# Reshaping a nanobody against a bacterial DUF1858 domain

The surface this nanobody covers is a patch of short helices and loops on a bacterial DUF1858 domain-containing protein, where oily side chains lie among charged ones.

Target sequence: MSDENNPIDSEMTVLDIISRHRRTEAVFKSYDDQAGECICCHALFEPVRDVAKKYNLDLEKLLAELEAAQ

Starting nanobody: EVQLVESGGGLVQPGGSLRLSCAASGRSISSYDMAWFRQAPGQEREFVAGISGLFGKSLYADSVRGRFTNSRDNSKNTLYLQMNSLRAEDTAVYYCAARVLYEGRSPFSSDAAKYWGQGTLVTVSS

Folding the sequences together gives this model.
């Protein structure tokens, strides 16, 4: 069954999201400069809402970009 | 309370193959996010390969995609990393890691446990 009807949830980890939707890796990489580190390297196991909190990112914007990259 | 023990590291020639094991005890690993990381001397630890607990799908770093394959054997509670076409640049200490939630706790807790093995050394040299 396609994952297209199961939107990206802020409680899913970086690993969960990228493993399902490989194109979303580019979205996380686009935030690495703002984060000051490689998000996929240092926050792989973190839920996206915690990534946004840790790096002071706009969670709603991040989720929208992740959804669009699927 | 998951304990992870890596094994299978060693000396191998360029172009060779090696299979790492990460034996887990304490709890079943079938539903946990798990990953392999590696650290070469003087470098930051880097992601190598992961498997999503939620979806069971694997993710690979670009530097190893097509050469490394991870897998889980739930009957042995073990994560494997098959490394083919090894290069000198793959020399590192390889670590197995898992993310688990505390029983009865919110997944939003900053104390959600991450468990790491002690590492196994892989040396690729002619």
């Amino acid at each position: 069954m396609s994952d297209e009807n199961n939107p990206i949830d802020s409680e899913m980890t970086v690993l969960d999201i990228i493993s399902r939707h490989r194109r979303t890796e580019a979205v996380f990489k686009s935030y690495d400069d703002q984060a000051g580190e490689c998000i996929c390297c240092h926050a792989l196991f973190e839920p996206v809402r915690d990534v946004a909190k840790k790096y002071n990112l706009d969670l709603e914007k991040l989720l929208a970009e992740l959804e669009a990259a699927q | 309370e998951v304990q992870l023990v890596e094994s299978g590291g060693g000396l191998v020639q360029p172009g060779g193959s090696l299979r790492l094991s990460c034996a887990a005890s304490g709890r079943s690993i079938s539903s946990y996010d798990m990953a392999w990381f590696r650290q070469a001397p003087g470098q930051e630890r880097e992601f190598v390969a992961g498997i999503s607990g939620l979806f069971g799908k694997s993710l690979y770093a670009d530097s190893v995609r097509g050469r490394f394959t991870n897998s889980r054997d739930n009957s042995k509670n073990t994560l494997y990393l098959q490394m083919n076409s090894l290069r000198a640049e793959d020399t590192a200490v390889y670590y197995c890691a898992a993310r688990v939630l505390y029983e009865g706790r919110s997944p939003f807790s900053s104390d959600a446990a991450k468990y790491w093995g002690q590492g196994t050394l892989v040396t690729v040299s002619s």

Every structure and every change in binding here is a prediction, not a measurement. Numbering is sequential along each chain. Each round tests replacements in the nanobody against the working design, the best one so far.

## Round 1

Problem: Estimate whether M34W+S52F improves, impairs or maintains binding.

Solution: It likely impairs predicted binding. The binder's Ser52, in CDR2, hydrogen-bonds to target Asp16, which phenylalanine's side chain cannot do. Tryptophan adds bulk at CDR1 position 34, which only grazes target Leu15 and Phe45. The variant has no reliable pose, so its contacts are unknown.

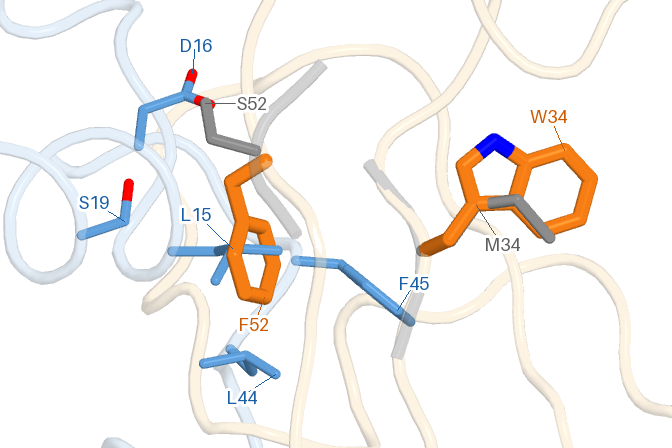
S52F and M34W overlaid on the earlier pose near target Leu15, Asp16 and Phe45, with old side chains gray, new ones orange and target residues blue. Each close-up shows one of several predicted models, with close polar atoms joined by dashes; the text counts only contacts that most of the models share.

## Round 2

Problem: Would swapping the working design for S52R+R99Y improve our hit?

Solution: No, a predicted setback. The binder's Arg99, in CDR3, rests against target Phe45, hydrogen-bonds to its backbone and forms a salt bridge with target Glu46. Tyrosine lacks the charge for that bridge. Arginine at 52 complements target Asp16 but may be too long. No dependable pose settles the matter.

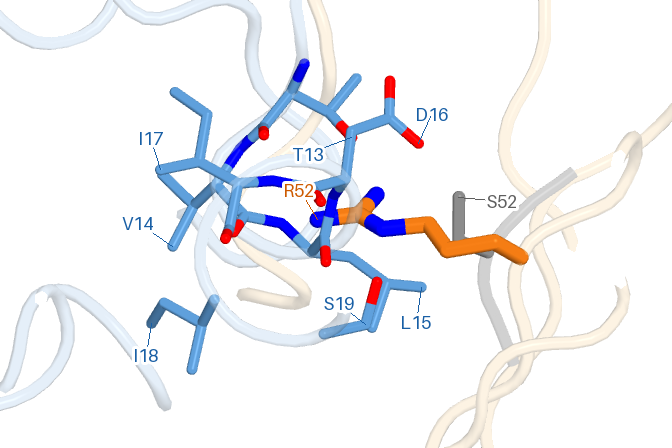
S52R superimposed on the earlier pose, near target Leu15, Asp16 and Ser19.

## Round 3

Problem: Quick sanity check on F55D+R99F+F108Y: gain, loss or wash?

Solution: A predicted loss. The binder's Phe55, in CDR2, lies against target Met12, Asp16 and Arg20; aspartate would trade that broad face for a charge possibly repelled by Asp16. Arg99's polar group also goes, while CDR3's Phe108 has little contact to lose. The new placement is uncertain.

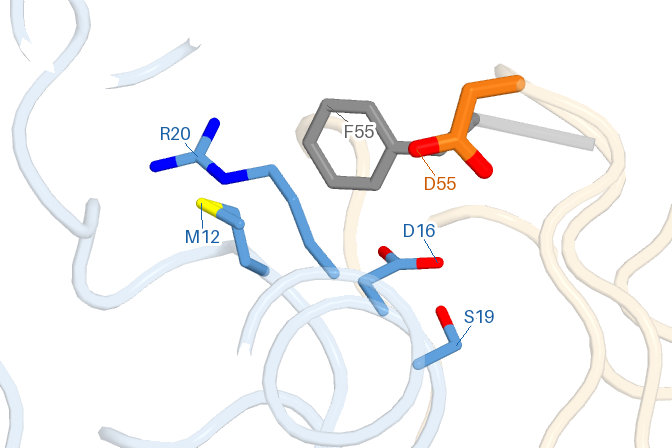
F55D laid onto the earlier pose, beside target Met12, Asp16 and Arg20.

## Round 4

Problem: Tighter or looser binding after G53H+K57D?

Solution: Neither, really, as predicted. In CDR2, Gly53 just brushes target Asp16 and Lys57 leans on target Ser19. These positions may tolerate added bulk and reversed charge, or the effects may cancel; without a trustworthy pose, contacts cannot say. The working design stays.

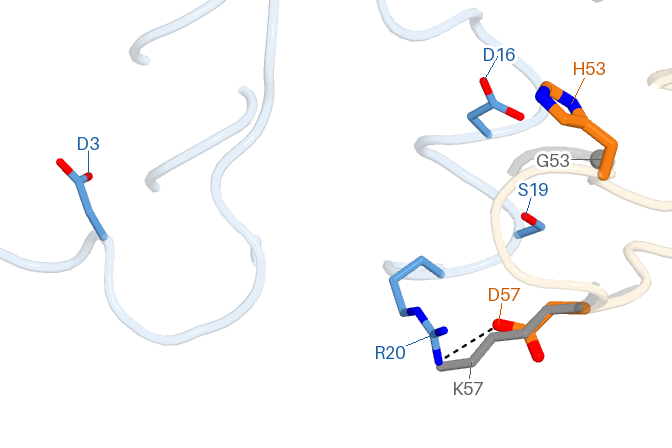
K57D and G53H with target Asp3, Asp16, Ser19 and Arg20.

## Round 5

Problem: Classify S52T+L54M+F55Y+R99F as affinity-enhancing, affinity-reducing or neutral.

Solution: Affinity-reducing, by prediction. The CDR2 replacements are chemically mild, but binder Ser52, Leu54 and Phe55 all meet target Asp16, where small shape changes could add up. Phenylalanine at 99 also cannot pair with target Glu46. The pose is unresolved, and blame cannot be divided.

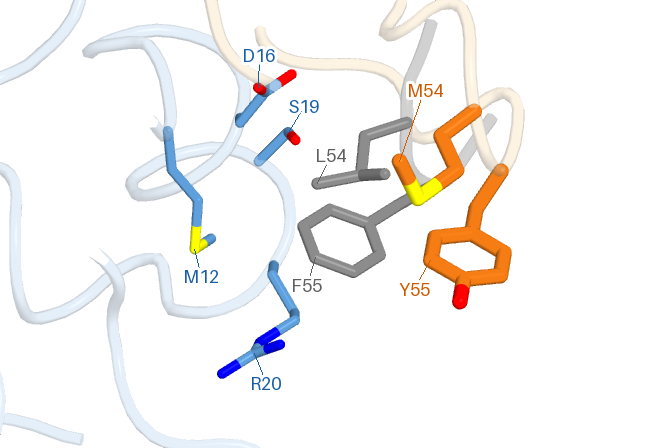
F55Y and L54M overlaid on the earlier pose, near target Met12, Asp16 and Arg20.

## Round 6

Problem: Would S52G+F55I outcompete the working design for the target?

Solution: No, it is predicted to lose. Glycine removes the hydroxyl that bonds to target Asp16, and branched isoleucine may cover target Met12 and Arg20 less well than a flat ring. No firm pose emerges, but with Arg99 untouched, this result points to CDR2 itself.

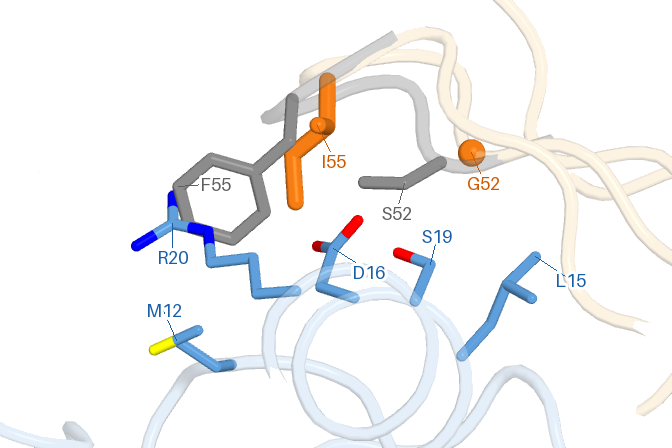
F55I and S52G beside target Met12, Asp16 and Arg20.

## Round 7

Problem: Is A35G+I51M+S52G+L59K likely to improve, impair or maintain binding?

Solution: Impaired binding is the prediction. Glycines remove CDR1 Ala35's methyl group from target Phe45 and Ser52's hydroxyl from target Asp16. CDR2's Leu59 sits against target Leu15, Ile18 and Ser19, where lysine might be repelled by nearby target Arg22. Binder Ile51 has scant contact. The variant cannot be placed reliably.

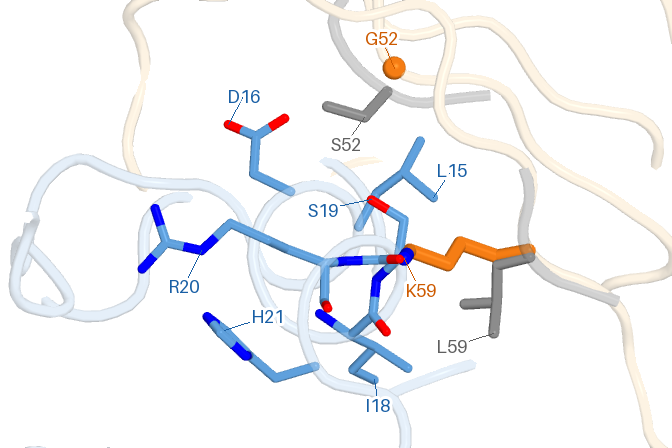
L59K and S52G superimposed on the earlier pose, near target Leu15, Asp16, Ile18 and Ser19.

## Round 8

Problem: Would trading the working design for M34V+L101R+S109P improve our hit?

Solution: Yes, a predicted improvement, and it becomes the working design. In CDR3, Leu101 has no lasting contact, whereas Arg101 forms a salt bridge with target Asp16. Pro109 newly meets target Asp50 and may stiffen the loop. Val34 remains marginal, like methionine.

Elsewhere, binder Arg105 gains contact with target Glu11, while framework Phe37 loses target Phe45. The new charge pair is a plausible cause, though no replacement is tested alone.

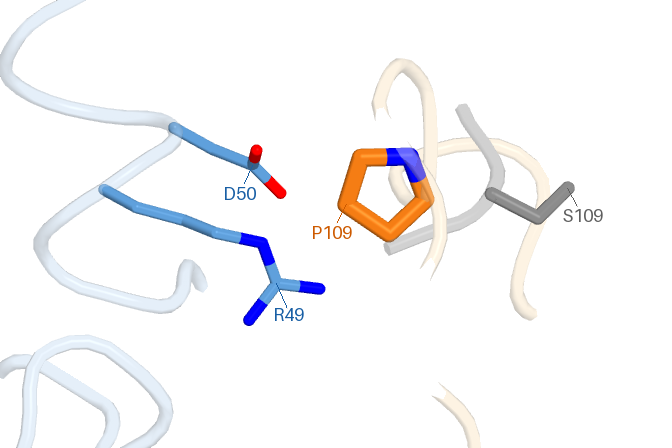
S109P with target Arg49 and Asp50.

## Round 9

Problem: A quick check on A35P+I51N+G53L+R105E: gain, loss or wash?

Solution: A large predicted loss. Proline may distort the binder's backbone beneath target Phe45, and glutamate at 105 turns a salt bridge with target Glu11 into potential repulsion. Binder positions 51 and 53 scarcely reach the target, so their replacements might disturb CDR2's shape instead. No credible pose tests these ideas.

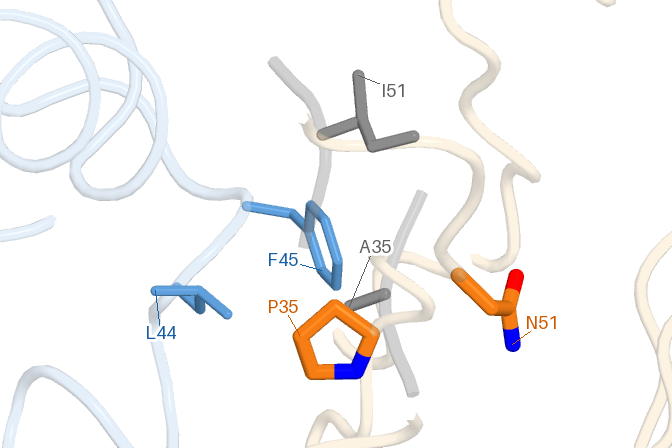
A35P and I51N with target Leu44 and Phe45.

## Round 10

Problem: Does G50V+A97L+S106K+P109E bind more tightly or more loosely?

Solution: Much more loosely, the prediction says. Small binder residues grow: CDR3's Ala97 against target Phe45, and CDR2's Gly50 near target Leu15. Crowding is plausible. Lys106 and Glu109 could also face like charges, target Arg49 and Asp50 respectively. The variant's own contacts remain undetermined.

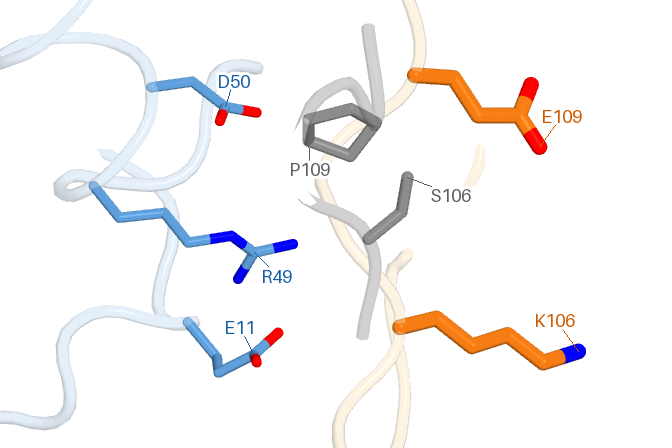
P109E and S106K laid onto the earlier pose, near target Glu11, Arg49 and Asp50.

## Round 11

Problem: Is R99Y+R105Q affinity-enhancing, affinity-reducing or neutral?

Solution: It is computed to be affinity-reducing. Both CDR3 arginines form salt bridges, Arg99 with target Glu46 and Arg105 with target Glu11. Neutral replacements might keep hydrogen bonds but lose the charge attraction. This is an inference, since no secure pose is available.

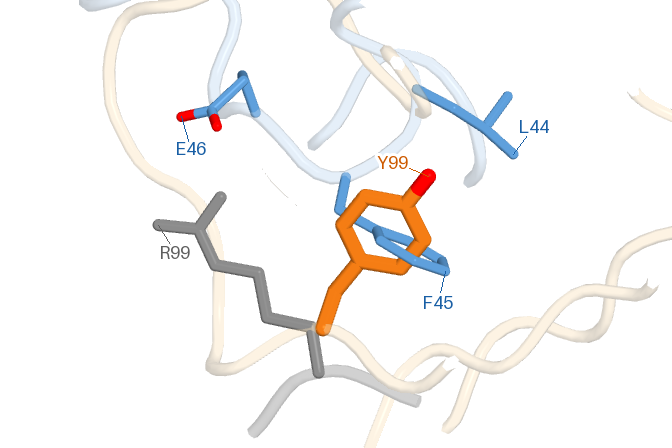
R99Y overlaid on the earlier pose, beside target Leu44, Phe45 and Glu46.

## Round 12

Problem: Would D33L+A35V+R99Y beat the working design to the target?

Solution: No, it is expected to lose badly. CDR1's Asp33 hydrogen-bonds to target Thr13 and touches target Leu15 and Phe45. Leucine would relieve its like-charge proximity to target Asp16 but forfeit the bond. Val35 and Tyr99 may also crowd target Phe45, although the geometry is uncertain.

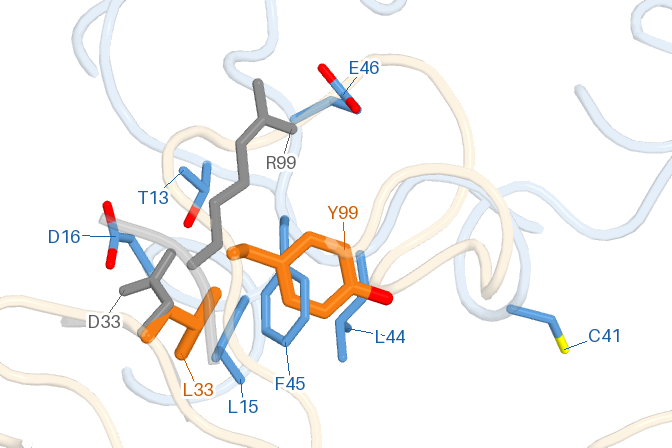
D33L and R99Y superimposed on the earlier pose, near target Thr13, Leu15, Phe45 and Glu46.

## Round 13

Problem: Estimate whether L59E+P109T improves, impairs or maintains binding.

Solution: It greatly improves predicted binding and becomes the working design. Binder Glu59 keeps leucine's contacts with target Ile18 and Ser19 but exchanges Leu15 for Arg22. Its charge may suit that arginine, although no salt bridge is modelled and target Glu25 is close.

Framework Phe47 gains target Ile18 and Cys41, and Phe37 regains target Phe45, suggesting a better-seated binder. Thr109 gives up proline's contact with target Asp50, and binder Lys57 and Arg105 lose packing against target Arg20 and Glu11, respectively.

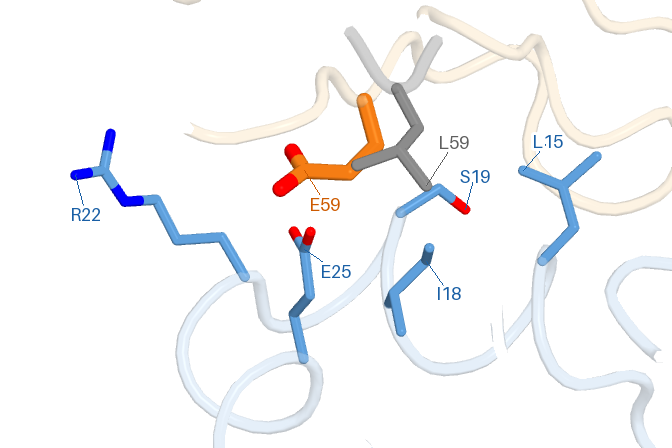
L59E among target Leu15, Ile18, Ser19, Arg22 and Glu25.

## Round 14

Problem: Would switching to V34M+E59L+P107A improve our hit?

Solution: No, a major predicted setback. Binder Leu59 recovers target Leu15 but loses Arg22, and framework Phe47 parts from target Ile18. Position 34 stays marginal, and CDR3 position 107 has no stable contact either way. Position 59 is therefore the likeliest cause, though indirect effects remain possible.

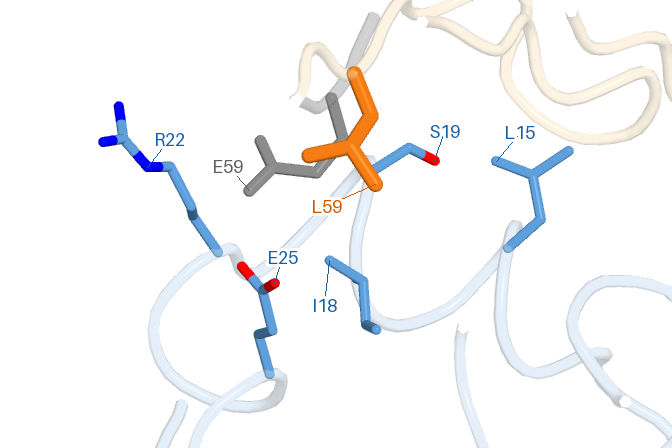
E59L with target Leu15, Ile18, Ser19 and Arg22.

## Round 15

Problem: Sanity check on S31T+L54M+E59L+T109S: gain, loss or wash?

Solution: A heavy predicted loss. Again binder Leu59 leaves target Arg22 and Phe47 loses target Ile18. Met54 only skims target Asp16, while binder positions 31 and 109 stay out of steady contact. A regained hydrogen bond from binder Asp33 to target Thr13 does not compensate. Repeating the result with different companions strengthens the case for Glu59.

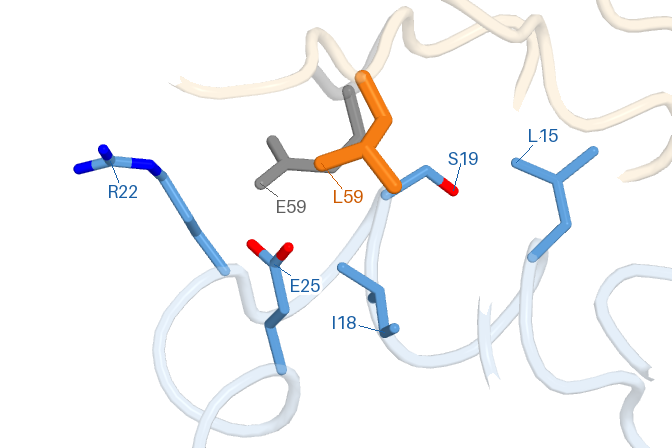
E59L beside target Ile18, Ser19, Arg22 and Glu25.

## Round 16

Problem: Tighter or looser after L54I+K57G?

Solution: Looser, as modelled. Binder Ile54 loses leucine's contact with target Asp16, perhaps because it branches closer to the backbone. Gly57 drops the salt bridge that lysine makes with target Glu4 in this working design, and hardly reaches target Ser19. Either loss could contribute.

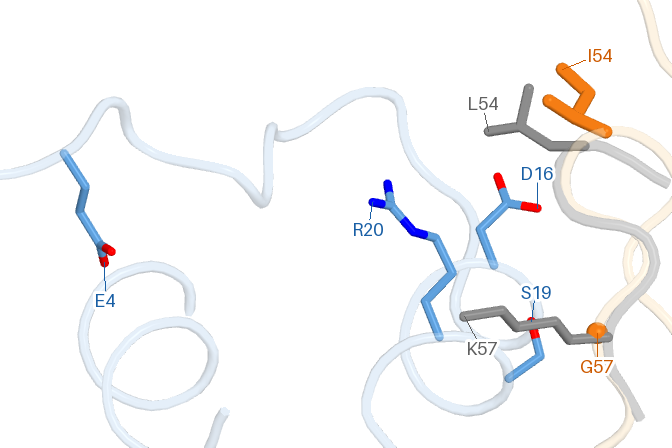
K57G and L54I with target Glu4, Asp16, Ser19 and Arg20.

## Round 17

Problem: Classify S106R+F108S+T109P+K114Q as affinity-enhancing, affinity-reducing or neutral.

Solution: Predicted to be affinity-enhancing, and it becomes the working design. All four sit in CDR3. Arg106, Ser108 and Pro109 make no steady contact, so Ser106's faint touch on target Glu11 and Phe108's contact with target Pro47 disappear. Gln114 stays against target Phe45 but loses lysine's salt bridge to target Glu46. The contacts do not explain the gain; loop shape might.

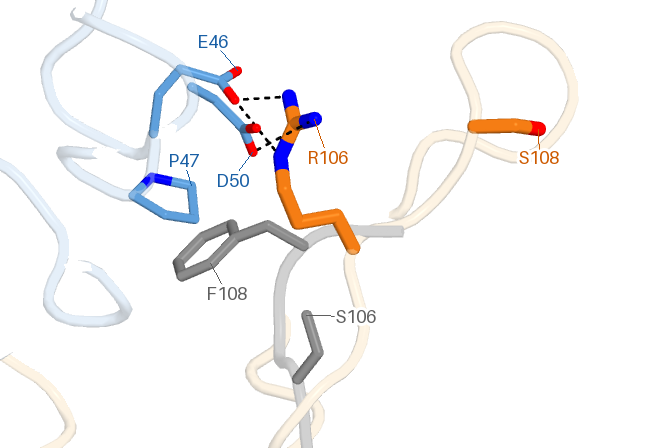
S106R and F108S near target Glu46, Pro47 and Asp50, with the old binder laid onto the new pose.

## What the target wants from a binder

The best design comes from round 17 and carries M34V+L59E+L101R+S106R+F108S+S109P+K114Q. It is predicted to bind far better than the start, with moderate confidence in its interface.

Final nanobody: EVQLVESGGGLVQPGGSLRLSCAASGRSISSYDVAWFRQAPGQEREFVAGISGLFGKSEYADSVRGRFTNSRDNSKNTLYLQMNSLRAEDTAVYYCAARVRYEGRRPSPSDAAQYWGQGTLVTVSS

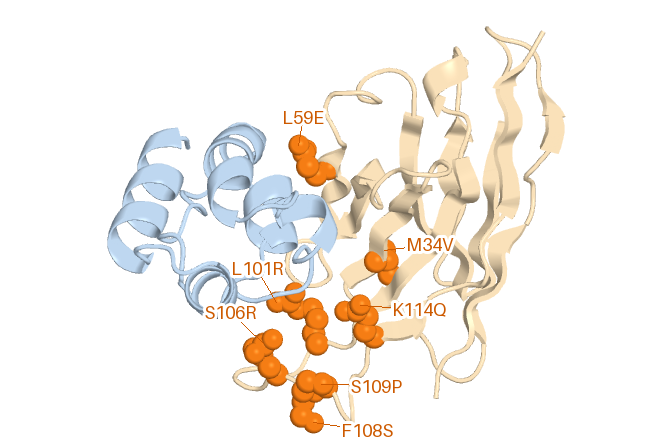
The final complex, with the target pale blue, the binder pale orange and side chains that differ from the start as orange spheres.

The predictions favor nonpolar cover for the target's oily patch. Framework Phe37 and Phe47 together span target Ile18, Cys41, Leu44 and Phe45. Small binder side chains, Ala35 and Ala97, sit against target Phe45, while Arg99 adds packing and a hydrogen bond to its backbone.

Around target Asp16, they favor a small hydroxyl at binder position 52, leucine at 54, phenylalanine at 55 and a positive charge at 101. Beside target Arg22, they favor glutamate at 59 over leucine, with framework Asp62 and Arg65 pairing with target Lys29 and Glu25 nearby.

The predictions argue against aromatics at binder position 99, replacing Ser52 or Phe55, enlarging Ala35 or Ala97, and restoring Leu59. Every replacement is tested in combination, so these preferences remain inferences.